Student: The target is the enamine deaminase RidA, with this sequence: MSDGNGNSSGVERINPPHLAPPTGFSHAVRTTAPGTLVFLAGQTALDSTGRIVGDGIVEQFERALGNLLEVAASAGAGPSDLTKLTVFAVDVADYRHHAKELGRVWKRLVGSDFPAMAVIGASRLWDEEALVEIDGIAVVR

The starting minibinder is: MTEHERKVRAVFAANPGWTASQLASEMYLRAIESDDDDEENFWDLLAIYRQLAMEIVAEHERQ

Predicted complex (target, then binder):
């Protein structure tokens, strides 16, 4: 595990000792130096033709996260610059059922730096075929 | 001592300055890479690891 947990991009990951240790997220992320906020629009598994692709929540999560990372990169933010994410899922039980596979996707695309995160159930997303949507905030130096 | 406790203690022994959060995070990263667990047991395993991390670190800090 890298000694740069929480520090490599000028952010600090803060996990109070009296709260349950987090698994797969940070309780808080604080910038350690001035930076520029980047507000990332929610991303779903849209391809370049505007269609939702992916057979289930794991494939859709991977595409949505990839889209989010591409948007972040266009604004100068790398994966470790993500500070806050919200995941909207149509079926939270389905999300939880696939948590191991989703964790592997996260590690492959982002690594072991975790933003402050929530996973929230939504009765439906804008695109009816979307199972998951991810929005967030990054900080660029 | 359970197998889970032995694993978590071994990781802590290799990283004795870690907080409970750092220890739990490493156990999470190991759990997602495991080939043998089914998804129904995954959340139970994570809950066990969180509790062990808290207990082991608290025990060490009292010494």
């Amino acid at each position: 595990m890298s000694d740069g947990n929480g520090n490599s991009s000028g952010v600090e990951r803060i996990n109070p000792p009296h709260l349950a240790p987090p698994t797969g997220f940070s309780h808080a992320v604080r910038t350690t130096a001035p930076g520029t906020l980047v507000f990332l629009a929610g991303q779903t598994a849209l391809d370049s033709t505007g269609r939702i692709v992916g057979d289930g929540i794991v494939e859709q999560f991977e595409r949505a996260l990839g889209n989010l990372l591409e948007v972040a990169a266009s604004a100068g933010a790398g994966p470790s610059d993500l500070t806050k994410l919200t995941v909207f899922a149509v079926d939270v039980a389905d999300y939880r059922h696939h948590a191991k596979e989703l964790g592997r996707v996260w590690k492959r695309l982002v690594g072991s730096d975790f933003p402050a995160m929530a996973v929230i159930g939504a009765s439906r997303l804008w695109d009816e075929e979307a199972l998951v949507e991810i929005d967030g905030i990054a900080v660029v130096r | 001592m359970t197998e889970h406790e032995r694993k978590v203690r071994a990781v802590f022994a290799a990283n004795p300055g870690w907080t409970a959060s750092q220890l739990a995070s490493e156990m999470y990263l190991r759990a997602i890479e495991s080939d043998d667990d089914d998804e129904e047991n995954f959340w139970d395993l994570l809950a066990i690891y969180r509790q062990l991390a808290m207990e082991i670190v608290a025990e060490h800090e009292r010494q």

All structures and binding effects discussed here are computed predictions, not measurements.

How does a variant with the binder replacements S21A and F42D fare?

Tutor: S21, in helix 2, only grazes target N15, P21 and P22, while F42, in helix 3, rests against target A99 and K100. The pair ranks worse than the start, with no reliable placement on the target. Losing the phenyl ring may matter, but this variant cannot separate the replacements.

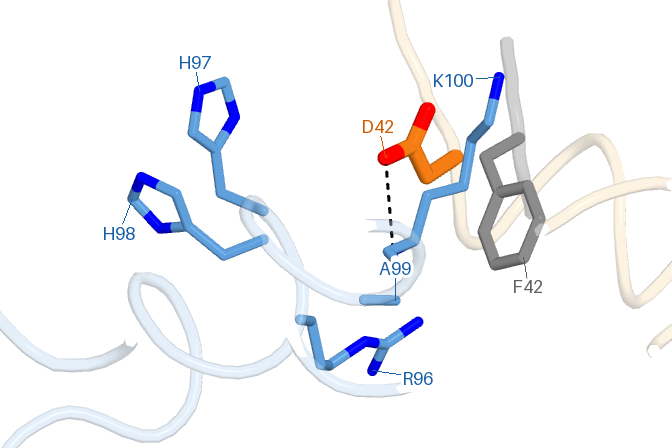
F42D beside target R96 through K100, with the old side chain gray, the new one orange and target residues blue. Dashes in these pictures mark polar contacts in a single prediction; some don't hold up in repeat predictions, and the text doesn't count them.

Student: What about E26T?

Tutor: E26 lies in helix 2 and makes no lasting target contact. The replacement is predicted to be neutral, so the start remains the working design. Threonine makes none either, although binder Q22 now meets target G4, and binder L29 meets target K107.

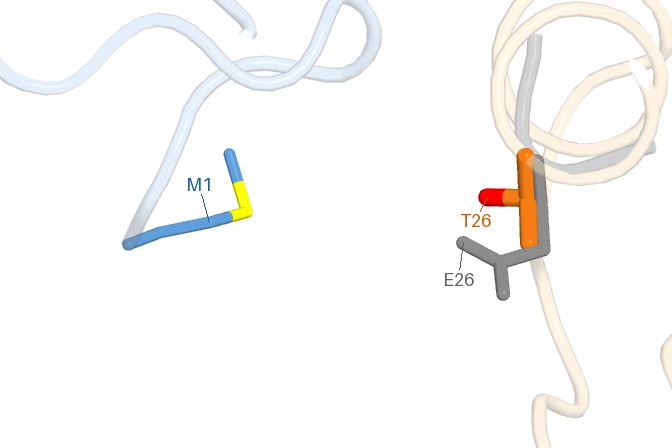
E26T with target M1.

Student: And I32S together with S34L?

Tutor: I32, in helix 2, nestles against target G103, R104 and K107, with a backbone hydrogen bond to R104. S34, in the following loop, has backbone hydrogen bonds to target K100 and R104. This variant ranks far worse, and its bound arrangement is uncertain. Serine may provide too little nonpolar surface, leucine may disturb the loop, or both.

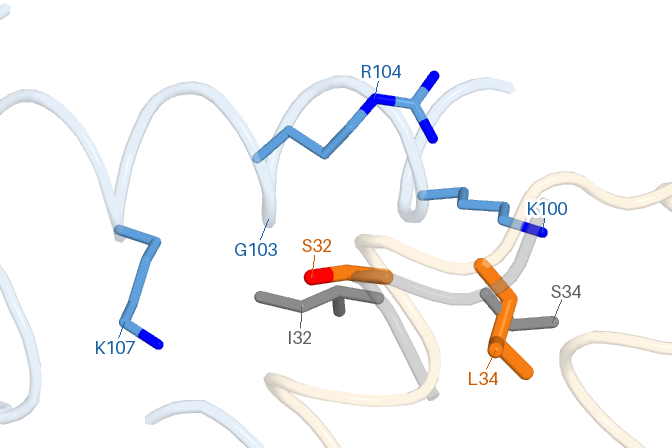
I32S and S34L with target K100, G103, R104 and K107.

Student: What does F42D do alone?

Tutor: It removes the ring lying against target A99 and K100, and is predicted to be deleterious even with S21 intact. No dependable complex emerges. Despite the lysine's positive charge, this patch probably prefers nonpolar cover for the alanine methyl and the lysine's hydrocarbon stem.

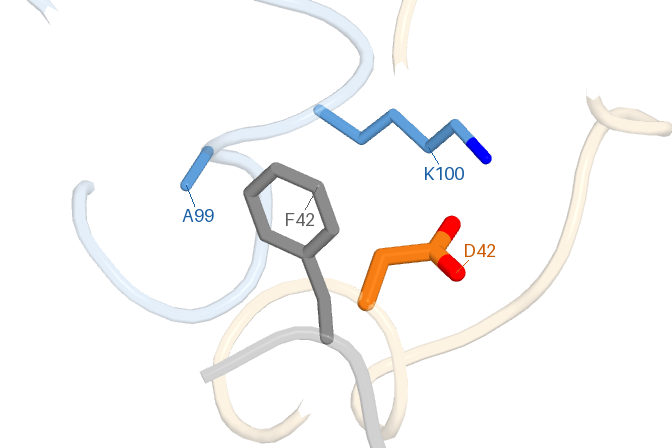
F42D with target A99 and K100.

Student: How about S25K?

Tutor: S25, in helix 2, just brushes target P22 and F114. Lysine ranks better and enters the working design. It lies along target S112 and F114 and hydrogen-bonds to the S112 backbone. Its length probably bridges a gap to this loop that serine cannot span.

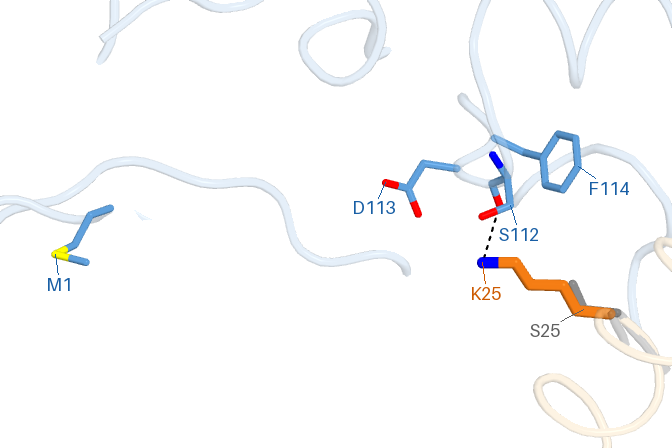
S25K with target M1, S112, D113 and F114.

Student: Suppose K25S is combined with F42W?

Tutor: K25 holds those contacts with target S112 and F114, and F42 covers target A99 and K100. The combination ranks worse. Serine again only skims the target, while tryptophan keeps K100 but not A99, and binder D35 gains a salt bridge to target R104. Undoing the helpful lysine could explain the decline, so tryptophan's own effect is unclear.

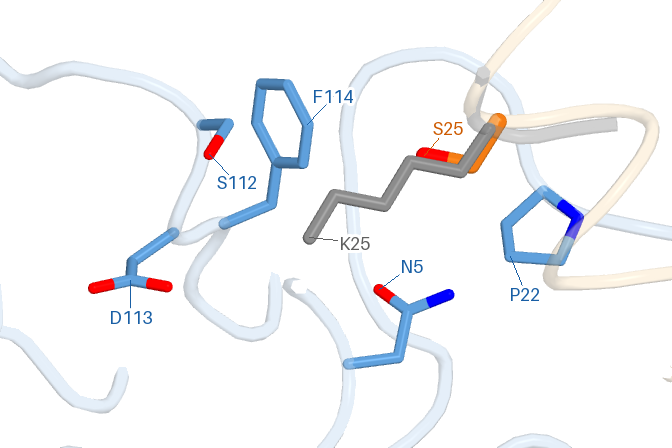
K25S with target N5, P22, S112, D113 and F114.

Student: What happens with Y28N?

Tutor: Y28, in helix 2, presses against target T23, G24 and F114. The replacement is predicted to be strongly deleterious, leaving no trustworthy bound position. A small polar amide presumably cannot replace a broad ring spanning separate target loops.

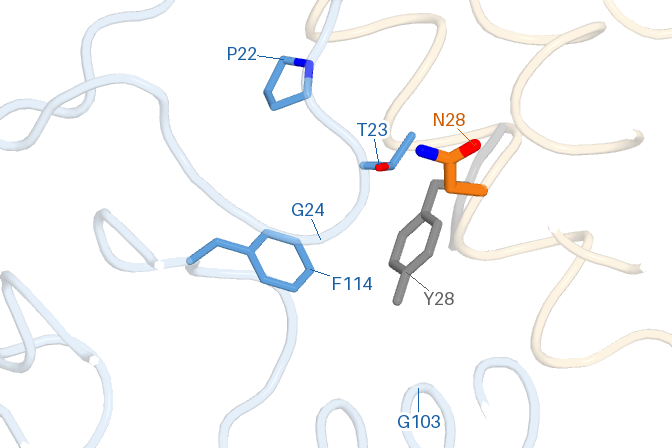
Y28N with target P22, T23, G24, G103 and F114.

Student: And S34Y?

Tutor: The loop serine makes backbone hydrogen bonds with target K100 and R104. Tyrosine ranks about the same and is not adopted. Those bonds persist, suggesting that the main chain matters more here than side-chain size.

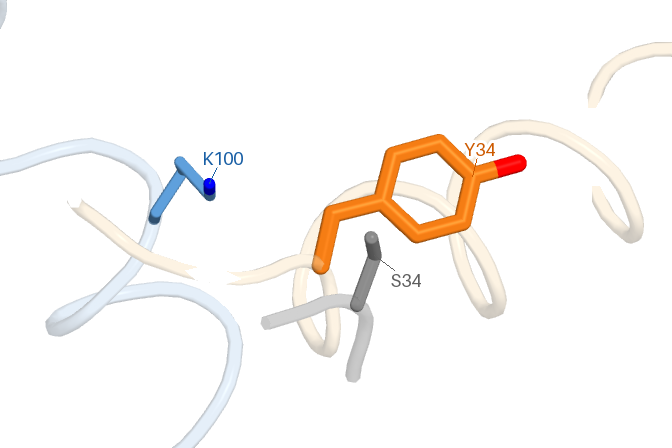
S34Y with target K100.

Student: How does Y28H compare with the working design?

Tutor: It replaces the tyrosine touching target T23, G24 and F114, and ranks worse. Histidine keeps T23 and hydrogen-bonds to the G24 backbone, but loses F114. Binder K25 and R50 also stop packing against target S112 and T23, respectively, though binder D35 pairs with target R104. The smaller, more polar ring seems only a partial substitute.

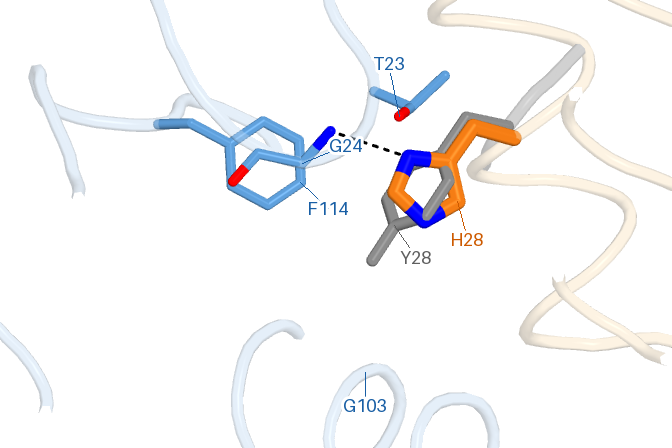
Y28H with target T23, G24, G103 and F114.

Student: What about Y28K with F42E?

Tutor: Y28 contacts target T23, G24 and F114, and F42 contacts target A99 and K100. The variant ranks far worse and cannot be placed with confidence. Both replacements put charge where an aromatic ring sits, which probably spoils the packing, though their shares are unknown.

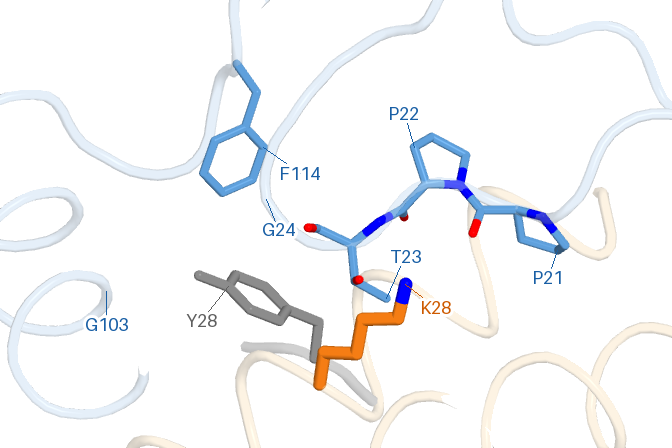
Y28K laid onto the earlier design's pose, with target P21, P22, T23, G24, G103 and F114.

Student: What does I32T do?

Tutor: Isoleucine fits against G103, R104 and K107 on a target helix. Threonine is predicted to be deleterious. It retains G103 and the backbone hydrogen bond to R104, but loses the packing against R104 and K107. Though similarly branched, it is probably too short and polar to cover their hydrocarbon stems.

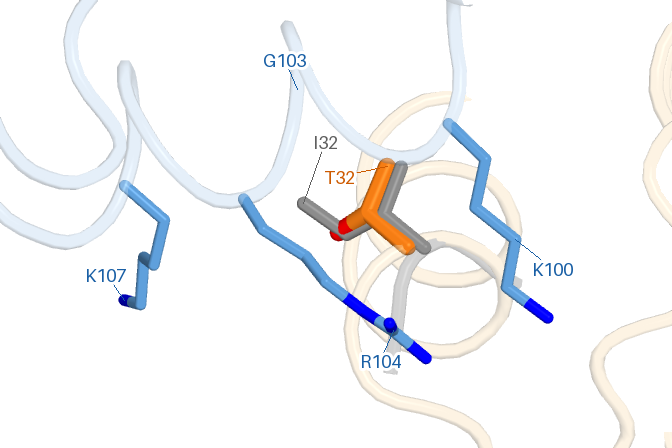
I32T with target K100, G103, R104 and K107.

Student: And I32D?

Tutor: This exchanges the same isoleucine, beside target G103, R104 and K107, for an acid. It ranks far worse, with no convincing bound arrangement. As with threonine, lost nonpolar contact is the likely problem. Nearby positive charges need not repay the cost of stripping water from a carboxylate.

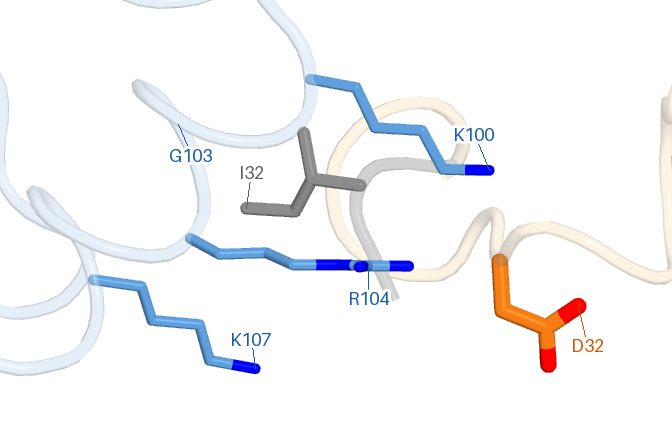
I32D laid onto the earlier design's pose, with target K100, G103, R104 and K107.

Student: How do A24Y and D38T fare together?

Tutor: A24, in helix 2, touches target P21, while loop residue D38 has no persistent target partner. The variant ranks far better, and both replacements join K25 in the working design. Y24 spreads across target P21, P22 and T23 and hydrogen-bonds to T23, while T38 still lacks a steady contact. Binder S21 settles against target P21, binder W43 reaches target T23, and binder D35 forms a salt bridge with target R104, although binder R50 stops packing against T23. Aromatic rings stack well on prolines, making tyrosine a plausible cause, but neither replacement is tested alone.

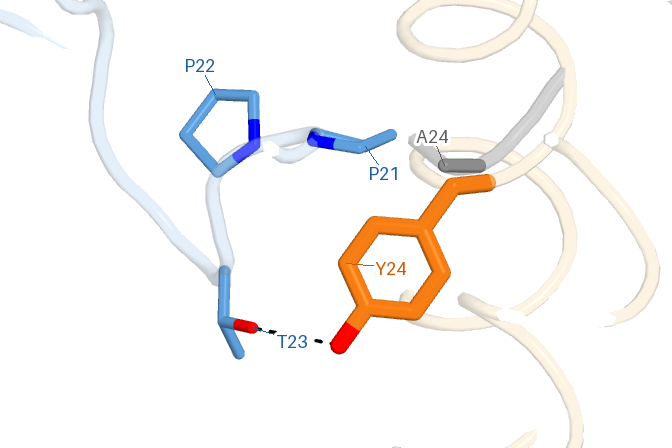
A24Y with target P21, P22 and T23.

Student: What about Y24F with K25Q?

Tutor: Y24 covers target P21 through T23 and bonds to T23, while K25 lies against target S112 and F114. This pair is predicted to be deleterious. Phenylalanine preserves the packing but, lacking a hydroxyl, loses the hydrogen bond. Glutamine keeps F114 and the bond to the S112 backbone, but not the S112 packing. Binder E39 also loses touch with target H97. Either replacement could be responsible.

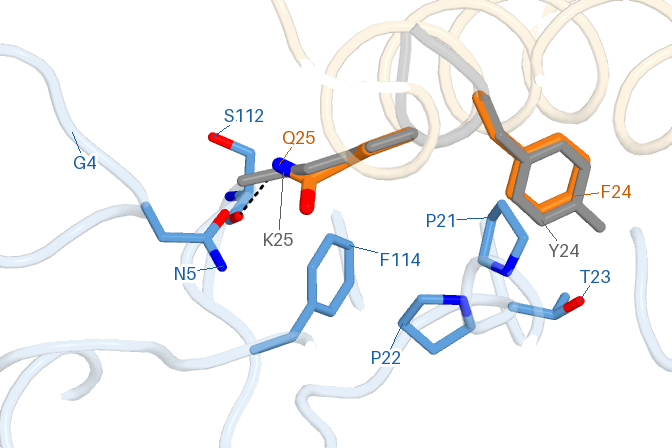
Y24F and K25Q with target G4, N5, P21, P22, T23, S112 and F114.

Student: And L45V?

Tutor: L45, in helix 3, has no stable contact with the target. The ranking is essentially unchanged, so leucine stays. Valine also stays clear, which probably explains the tolerance, although the contact between binder E39 and target H97 disappears.

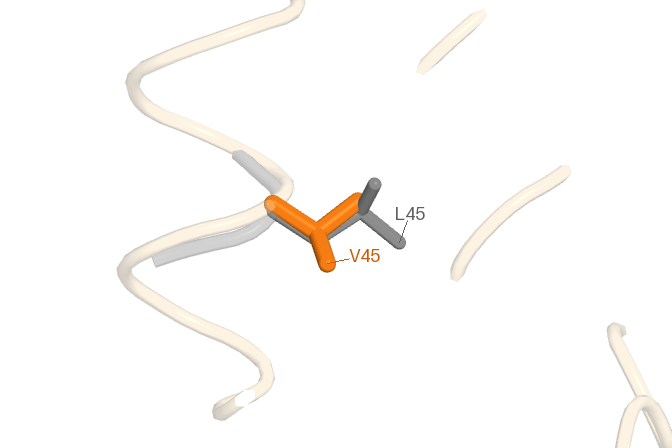
L45V, with no target residue close enough to be drawn.

Student: What happens with D37W?

Tutor: Loop residue D37 makes a salt bridge and a backbone hydrogen bond with target K100. The replacement is predicted to be neutral and is not carried forward. Tryptophan keeps only the backbone bond. Binder E33 gains a backbone hydrogen bond to target R104, and binder E39 bonds to the backbone of target A99. These may compensate, or the salt bridge may contribute little.

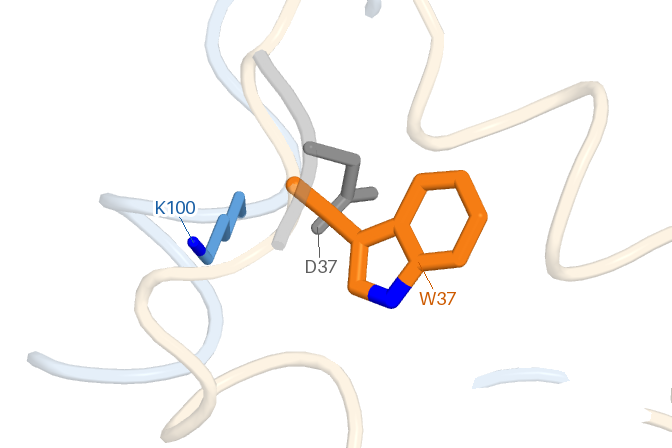
D37W with target K100.

Student: How about E40N?

Tutor: E40, in helix 3, does not consistently touch the target. The variant ranks about level with the working design, which is retained. Asparagine finds no partner either, and binder E39 loses target H97, suggesting that this contact is dispensable.

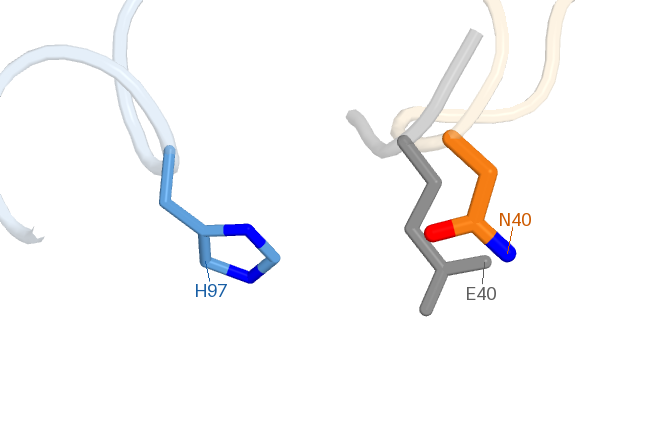
E40N with target H97.

Student: Which design ranks best overall?

Tutor: The one carrying A24Y, S25K and D38T, which ranks far better than the start and has a confidently predicted interface. Its sequence is: MTEHERKVRAVFAANPGWTASQLYKEMYLRAIESDDDTEENFWDLLAIYRQLAMEIVAEHERQ

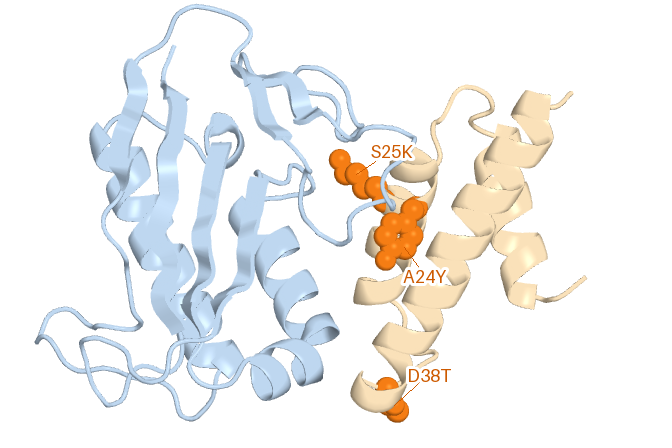
The whole final complex, with the target pale blue, the binder pale orange and the side chains that differ from the start as orange spheres.

Student: What does this target want from a binder?

Tutor: The predictions favor broad nonpolar contact supported by hydrogen bonds. On binder helix 2, that means tyrosine at 28 against target T23, G24 and F114, lysine at 25 reaching target S112 and F114, and isoleucine at 32 against target G103 and R104. Tyrosine at 24, over target P21 through T23, is favored too, though its gain comes paired with D38T.

On helix 3, they favor phenylalanine at 42 over target A99 and K100. Binder W43, R50 and M54 also line the modelled interface, but no variant tests them. Loop positions 34 and 37 keep their backbone bonds even with bulky side chains, and the replacements at 26, 40 and 45 make little difference.

The predictions disfavor shortening K25 or putting small polar or charged side chains at 28, 32 or 42. In particular, target K100, R104 and K107 are no reason to place an acid at binder 32 or 42, where hydrophobic side chains rank better.